# Substitutions in an antibody Fv directed at Frizzled-6

The target is the FZ domain of mouse Frizzled-6: HSLFTCEPITVPRCMKMTYNMTFFPNLMGHYDQGIAAVEMGHFLHLANLECSPNIEMFLCQAFIPTCTEQIHVVLPCRKLCEKIVSDCKKLMDTFGIRWPEELECNRLPHCDDT

The starting Fv, with each chain numbered sequentially: VH: QVQLQESGPGLVKPSETLSLTCTVSGFSVSSTNWHWVRQAPGKGLEWLGVIYSNGDTQYNTPFTSRLTISVDTSKNQFSLKLSSVTAADTAVYYCARFFQSQDNHWGQGTLVTVSS VL: EIVLTQSPDFQSVTPKEKVTITCRASQSEPYVFHWYQQKPDQSPKLLIKHEDELQSGIPSRFSGSGSGTDFTLTINSLEAEDAATYYCQQNNLYTRTFGQGTKLEIK

All structures and binding effects reported here are computed, not measured.

## Step 1. VH H35L and VH Q100N

VH H35 only grazes target E50, whereas VH Q100 rests against E50 and hydrogen-bonds to the target backbone at L49 and E50. For binding, VH H35L with Q100N is predicted to be highly detrimental. The variant cannot be placed reliably on the target, so contacts offer no explanation. The starting design remains the template.

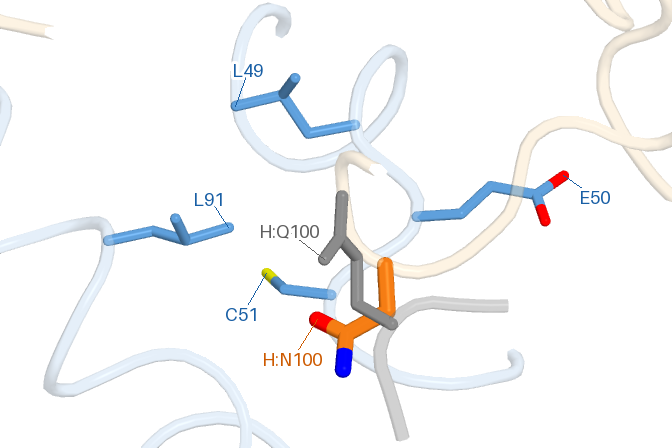
VH Q100N near target L49, E50, C51 and L91, with the old side chain gray, the new one orange and target residues blue. Each close-up shows one of several predicted models, with close polar atoms joined by dashes; the text goes by what most predictions agree on, which may be fewer bonds.

## Step 2. VH S53Y

VH S53, in CDR-H2, hydrogen-bonds to target E56. After S53Y, the Fv likely binds much as before. Tyrosine keeps that bond, lies against target M17 and E56, and adds a backbone hydrogen bond with K16. The site appears to accept a larger hydroxyl-bearing residue without rewarding it. The template is unchanged.

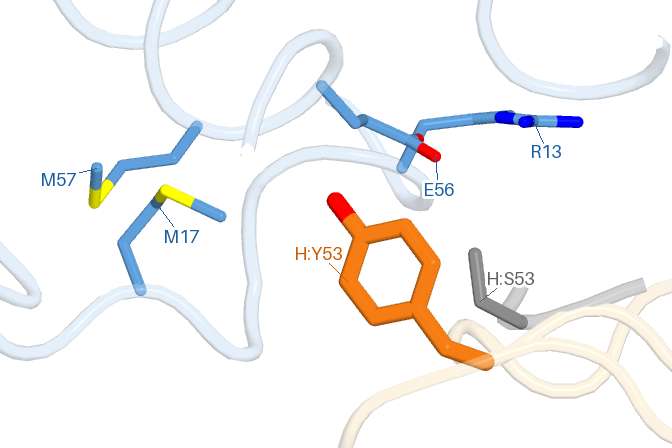
VH S53Y with target R13, M17, E56 and M57.

## Step 3. VL P30M and VL E51Q

VL P30 sits against target T94 and F95, and VL E51 forms a salt bridge with target K90. The P30M and E51Q pair probably compromises predicted affinity. Methionine reaches the same residues as proline, but glutamine finds no stable partner. Losing the salt bridge with nothing in its place may be the cost. Neither substitution is kept.

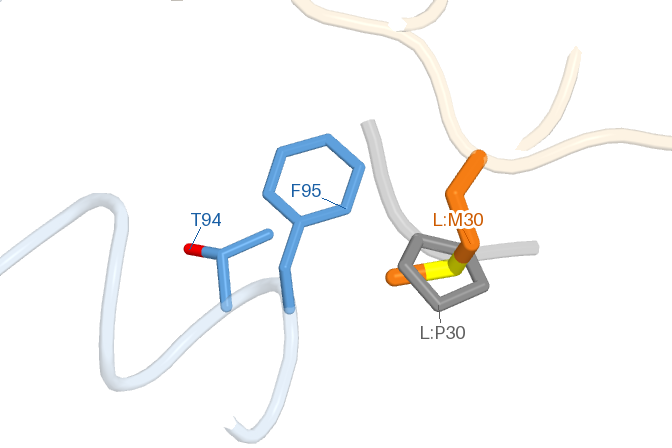
VL P30M with target T94 and F95.

## Step 4. VL V32Q and VL L93W

VL V32 contacts target L91 and T94, while VL L93 lies against target H45, L49 and F95. Modelled binding deteriorates after V32Q and L93W. Tryptophan additionally reaches target I97, but glutamine retains only L91, and VH loses hydrogen bonds to target E50 and E56. Extra bulk or polarity on this largely hydrophobic patch may shift the whole Fv. The template stands.

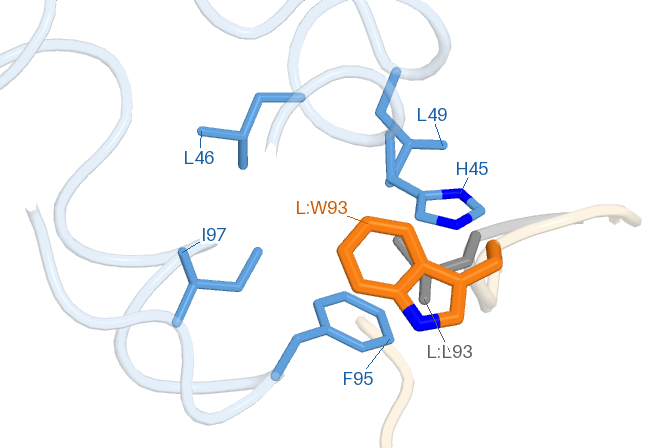
VL L93W with target H45, L46, L49, F95 and I97.

## Step 5. VL D52Q and VL L93Y

VL D52 makes marginal contact with target K90, and VL L93 occupies the target's H45, L49 and F95 patch. As far as binding goes, D52Q with L93Y is expected to be detrimental. No dependable bound structure emerges. A poor fit for large aromatics at VL 93 would agree with step 4, although neither step isolates that position. Both substitutions are dropped.

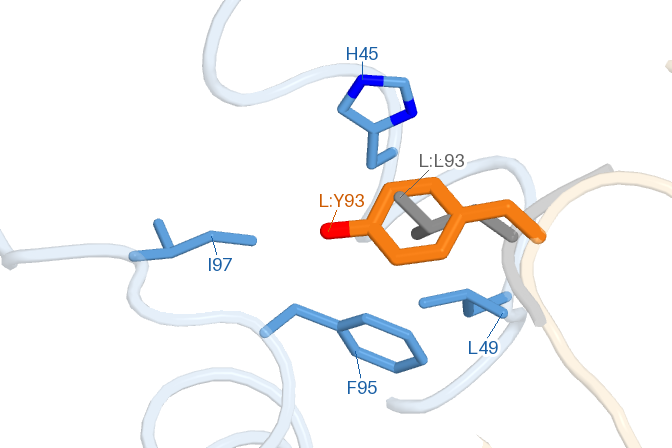
VL L93Y with target H45, L49, F95 and I97.

## Step 6. VH Q100K

VH Q100, in CDR-H3, hydrogen-bonds to the target backbone at L49 and E50. After Q100K, the Fv is predicted to bind more loosely. Lysine gives up those bonds for a salt bridge with target D87, which brings it close to the positively charged K83. Repulsion and the lost backbone bonds plausibly outweigh the new pairing. The template keeps glutamine.

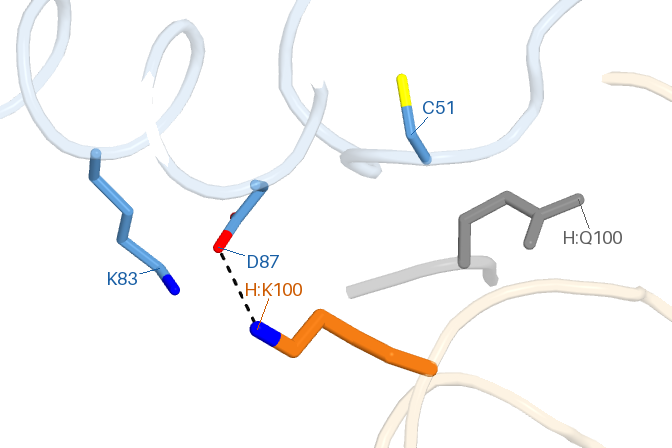
VH Q100K with target C51, K83 and D87, the old binder superimposed on the new pose.

## Step 7. VL Y31F and VL E51W

VL Y31 only brushes target T94 and F95, while VL E51 pairs with target K90. Together, Y31F and E51W boost predicted affinity. Phenylalanine stays peripheral, whereas tryptophan spreads across target K90, L91 and T94. Its broad ring may cover enough nonpolar surface on this helix to repay the lost salt bridge, though the two effects are not separated. Both substitutions enter the template.

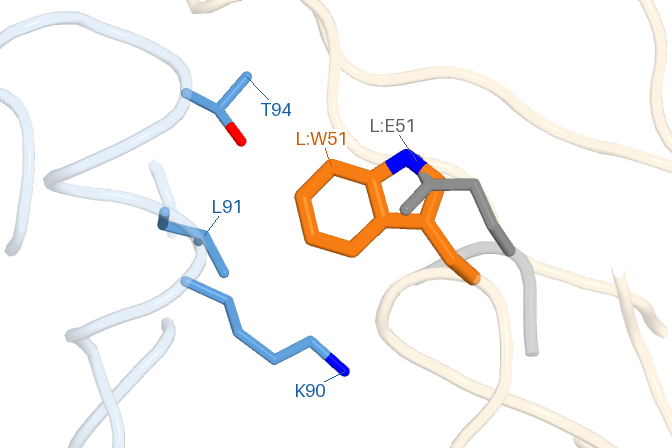
VL E51W with target K90, L91 and T94.

## Step 8. VH N54E, VH F98A and VL V32Y

VH N54 leans on target R13, VH F98 lightly touches target E50, and VL V32 now contacts target L91 and F95. Computed binding deteriorates sharply after N54E, F98A and V32Y. The bound arrangement is too uncertain to show which substitution is responsible or why. None is carried forward.

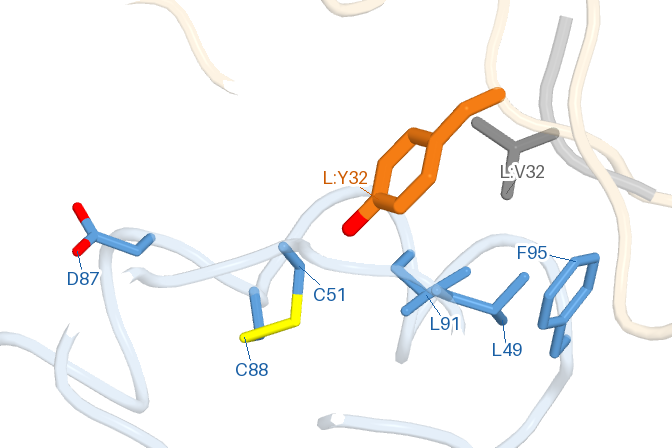
VL V32Y with target L49, C51, D87, C88, L91 and F95.

## Step 9. VH S53T, VH N54D and VH F99Y

In the template, VH S53 hydrogen-bonds with target K16 and E56, VH N54 contacts target R13, and VH F99 contacts target S52. The combination of S53T, N54D and F99Y is predicted to be beneficial for binding. Threonine keeps the bond to target E56 and also rests against it. Aspartate contacts target P12 and forms a salt bridge with R13, and tyrosine settles on target P53. Charge complementarity and closer packing may both contribute. All three join the template.

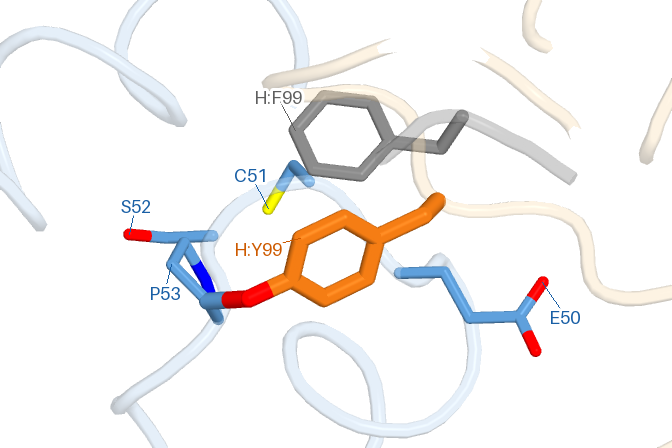
VH F99Y with target E50, C51, S52 and P53.

## Step 10. VH S101V

VH S101 skims target E50 through P53, as well as D87. After S101V, the Fv is expected to bind more loosely. Valine presses against target C51 and D87, and VH Q100 gains a hydrogen bond to the target L49 backbone, but VH H35 loses one it had been making to target E50. The branched, nonpolar side chain may sit poorly beside an aspartate or displace its neighbours. Serine is retained.

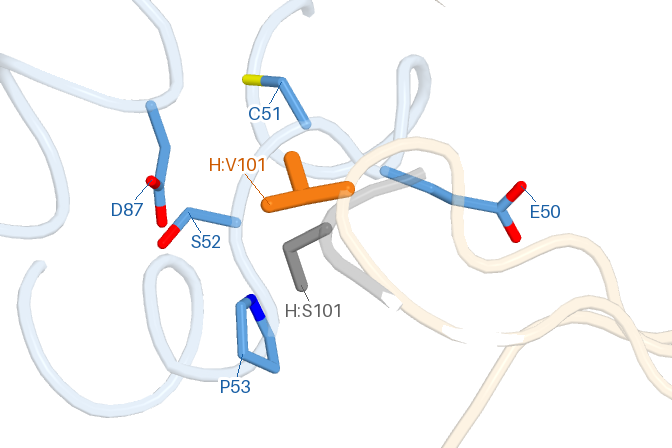
VH S101V with target E50, C51, S52, P53 and D87.

## Step 11. VH N33F

VH N33, in CDR-H1, touches and hydrogen-bonds to target E50. The N33F substitution boosts modelled affinity. Phenylalanine forfeits the hydrogen bond but contacts target A47, N48, E50 and E56, and VH Y52 now reaches target R13. The ring probably fills space that asparagine leaves open, while target E50 still has polar partners in VH H35 and VL R96. This variant becomes the template.

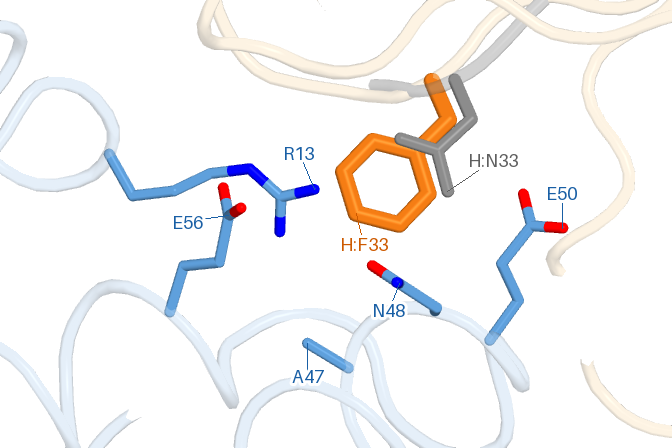
VH N33F with target R13, A47, N48, E50 and E56.

## Step 12. VH F33W

VH F33 lies among target A47, N48, E50 and E56. Predicted binding deteriorates greatly after F33W. Tryptophan keeps similar neighbours and hydrogen-bonds to target E56. Although some contacts appear elsewhere, VH H35 loses its bond to target E50, and VH Y52 and T53 lose their packing against target R13 and E56, respectively. The larger ring seems to overfill the site. The template keeps phenylalanine.

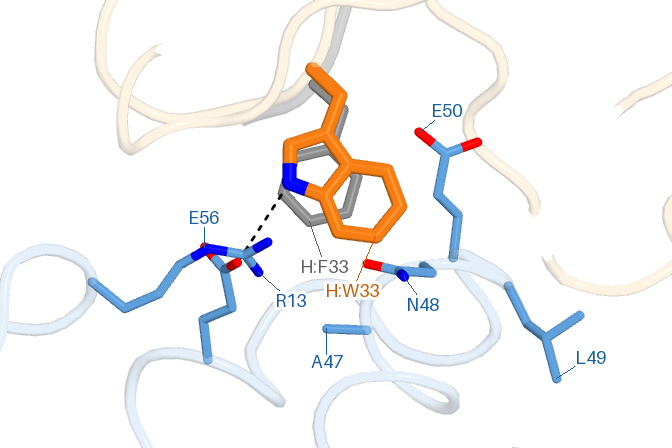
VH F33W with target R13, A47, N48, L49, E50 and E56.

## Step 13. VH Q100L and VL N91E

VH Q100 has no persistent target contact in this template, and VL N91 only grazes target N48, L49 and F95. For binding, Q100L with N91E is computed to be neutral. Leucine meets target E50, C51, S52 and D87, and glutamate meets target L49. However, VH F33 loses target E56 and VH Y99 loses target P53, so gains and losses may cancel. Neither substitution is adopted.

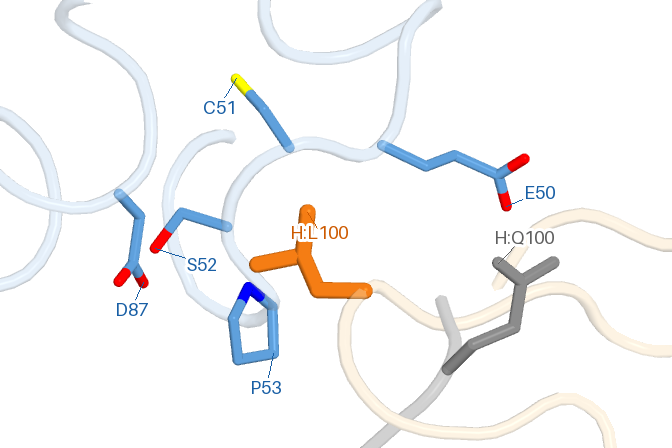
VH Q100L with target E50, C51, S52, P53 and D87.

## Step 14. VH F33S, VH Y99N and VL W51A

VH F33 contacts target A47, N48, E50 and E56, VH Y99 rests on target P53, and VL W51 covers target K90, L91 and T94. Together, F33S, Y99N and W51A severely compromise predicted affinity. Serine hydrogen-bonds to target E50, asparagine hardly reaches the target, and alanine makes no lasting contact. New polar contacts around target E50 apparently cannot replace the combined aromatic packing. The template is unchanged.

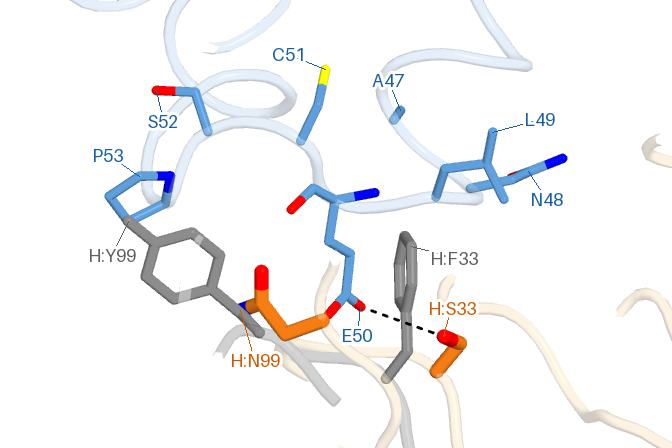
VH F33S and VH Y99N with target A47 through P53.

## Step 15. VH Q100L and VL F31M

VH Q100 lacks a steady partner, and VL F31 sits at the fringe of target T94 and F95. Modelled binding remains comparable after Q100L and F31M. Leucine only brushes target E50, and methionine is as peripheral as phenylalanine. Both side chains probably contribute little in this template, which is retained.

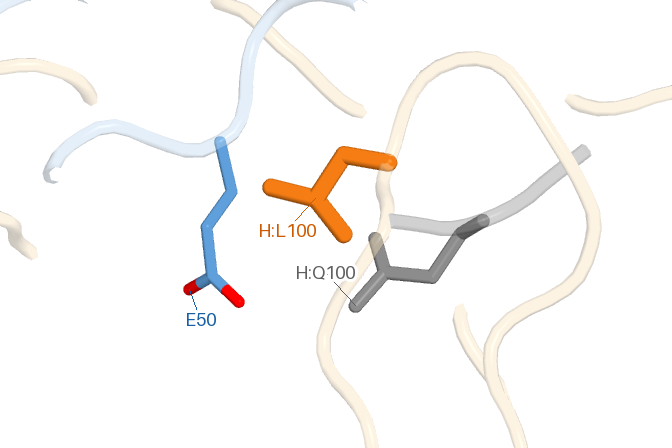
VH Q100L with target E50.

## Final design and target preferences

The best design is the template from step 11: VH: QVQLQESGPGLVKPSETLSLTCTVSGFSVSSTFWHWVRQAPGKGLEWLGVIYTDGDTQYNTPFTSRLTISVDTSKNQFSLKLSSVTAADTAVYYCARFYQSQDNHWGQGTLVTVSS VL: EIVLTQSPDFQSVTPKEKVTITCRASQSEPFVFHWYQQKPDQSPKLLIKHWDELQSGIPSRFSGSGSGTDFTLTINSLEAEDAATYYCQQNNLYTRTFGQGTKLEIK

It carries VH N33F, S53T, N54D and F99Y with VL Y31F and E51W. Its interface is modelled with confidence, and it is predicted to bind far better than the starting Fv.

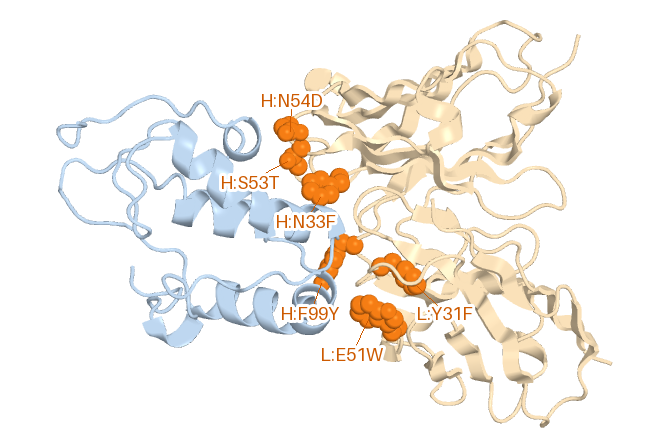
The final complex, with the target pale blue, the binder pale orange and side chains that differ from the start as orange spheres.

Around target E50, the predictions favor polar partners combined with a well-fitted ring. VH H35 supplies a hydrogen bond, VL R96 a salt bridge, and phenylalanine at VH 33 the packing. VH N33F is the only gain traced to a single substitution. Nearby, the favored combination offers a hydroxyl at VH 53 to target E56, an aspartate at VH 54 to target R13, and a tyrosine at VH 99 to target P53.

Along the target helix from K90 to F95, the predictions favor nonpolar cover from VL P30, V32 and W51, with acidic VL D52 and E53 pairing with target K90. Leucine at VL 93 suits the adjoining target H45, L49 and F95 patch. VL 31 and VH 100 appear to tolerate methionine and leucine, respectively, in the final design.

The predictions disfavor tryptophan at VH 33, valine at VH 101 and, in the starting design, lysine at VH 100. Combined substitutions also argue, less directly, against large aromatics at VL 93, larger residues at VL 32, and stripping the interface of its rings. An added contact is no guarantee of better predicted binding, particularly when it disturbs the existing bonds to target E50.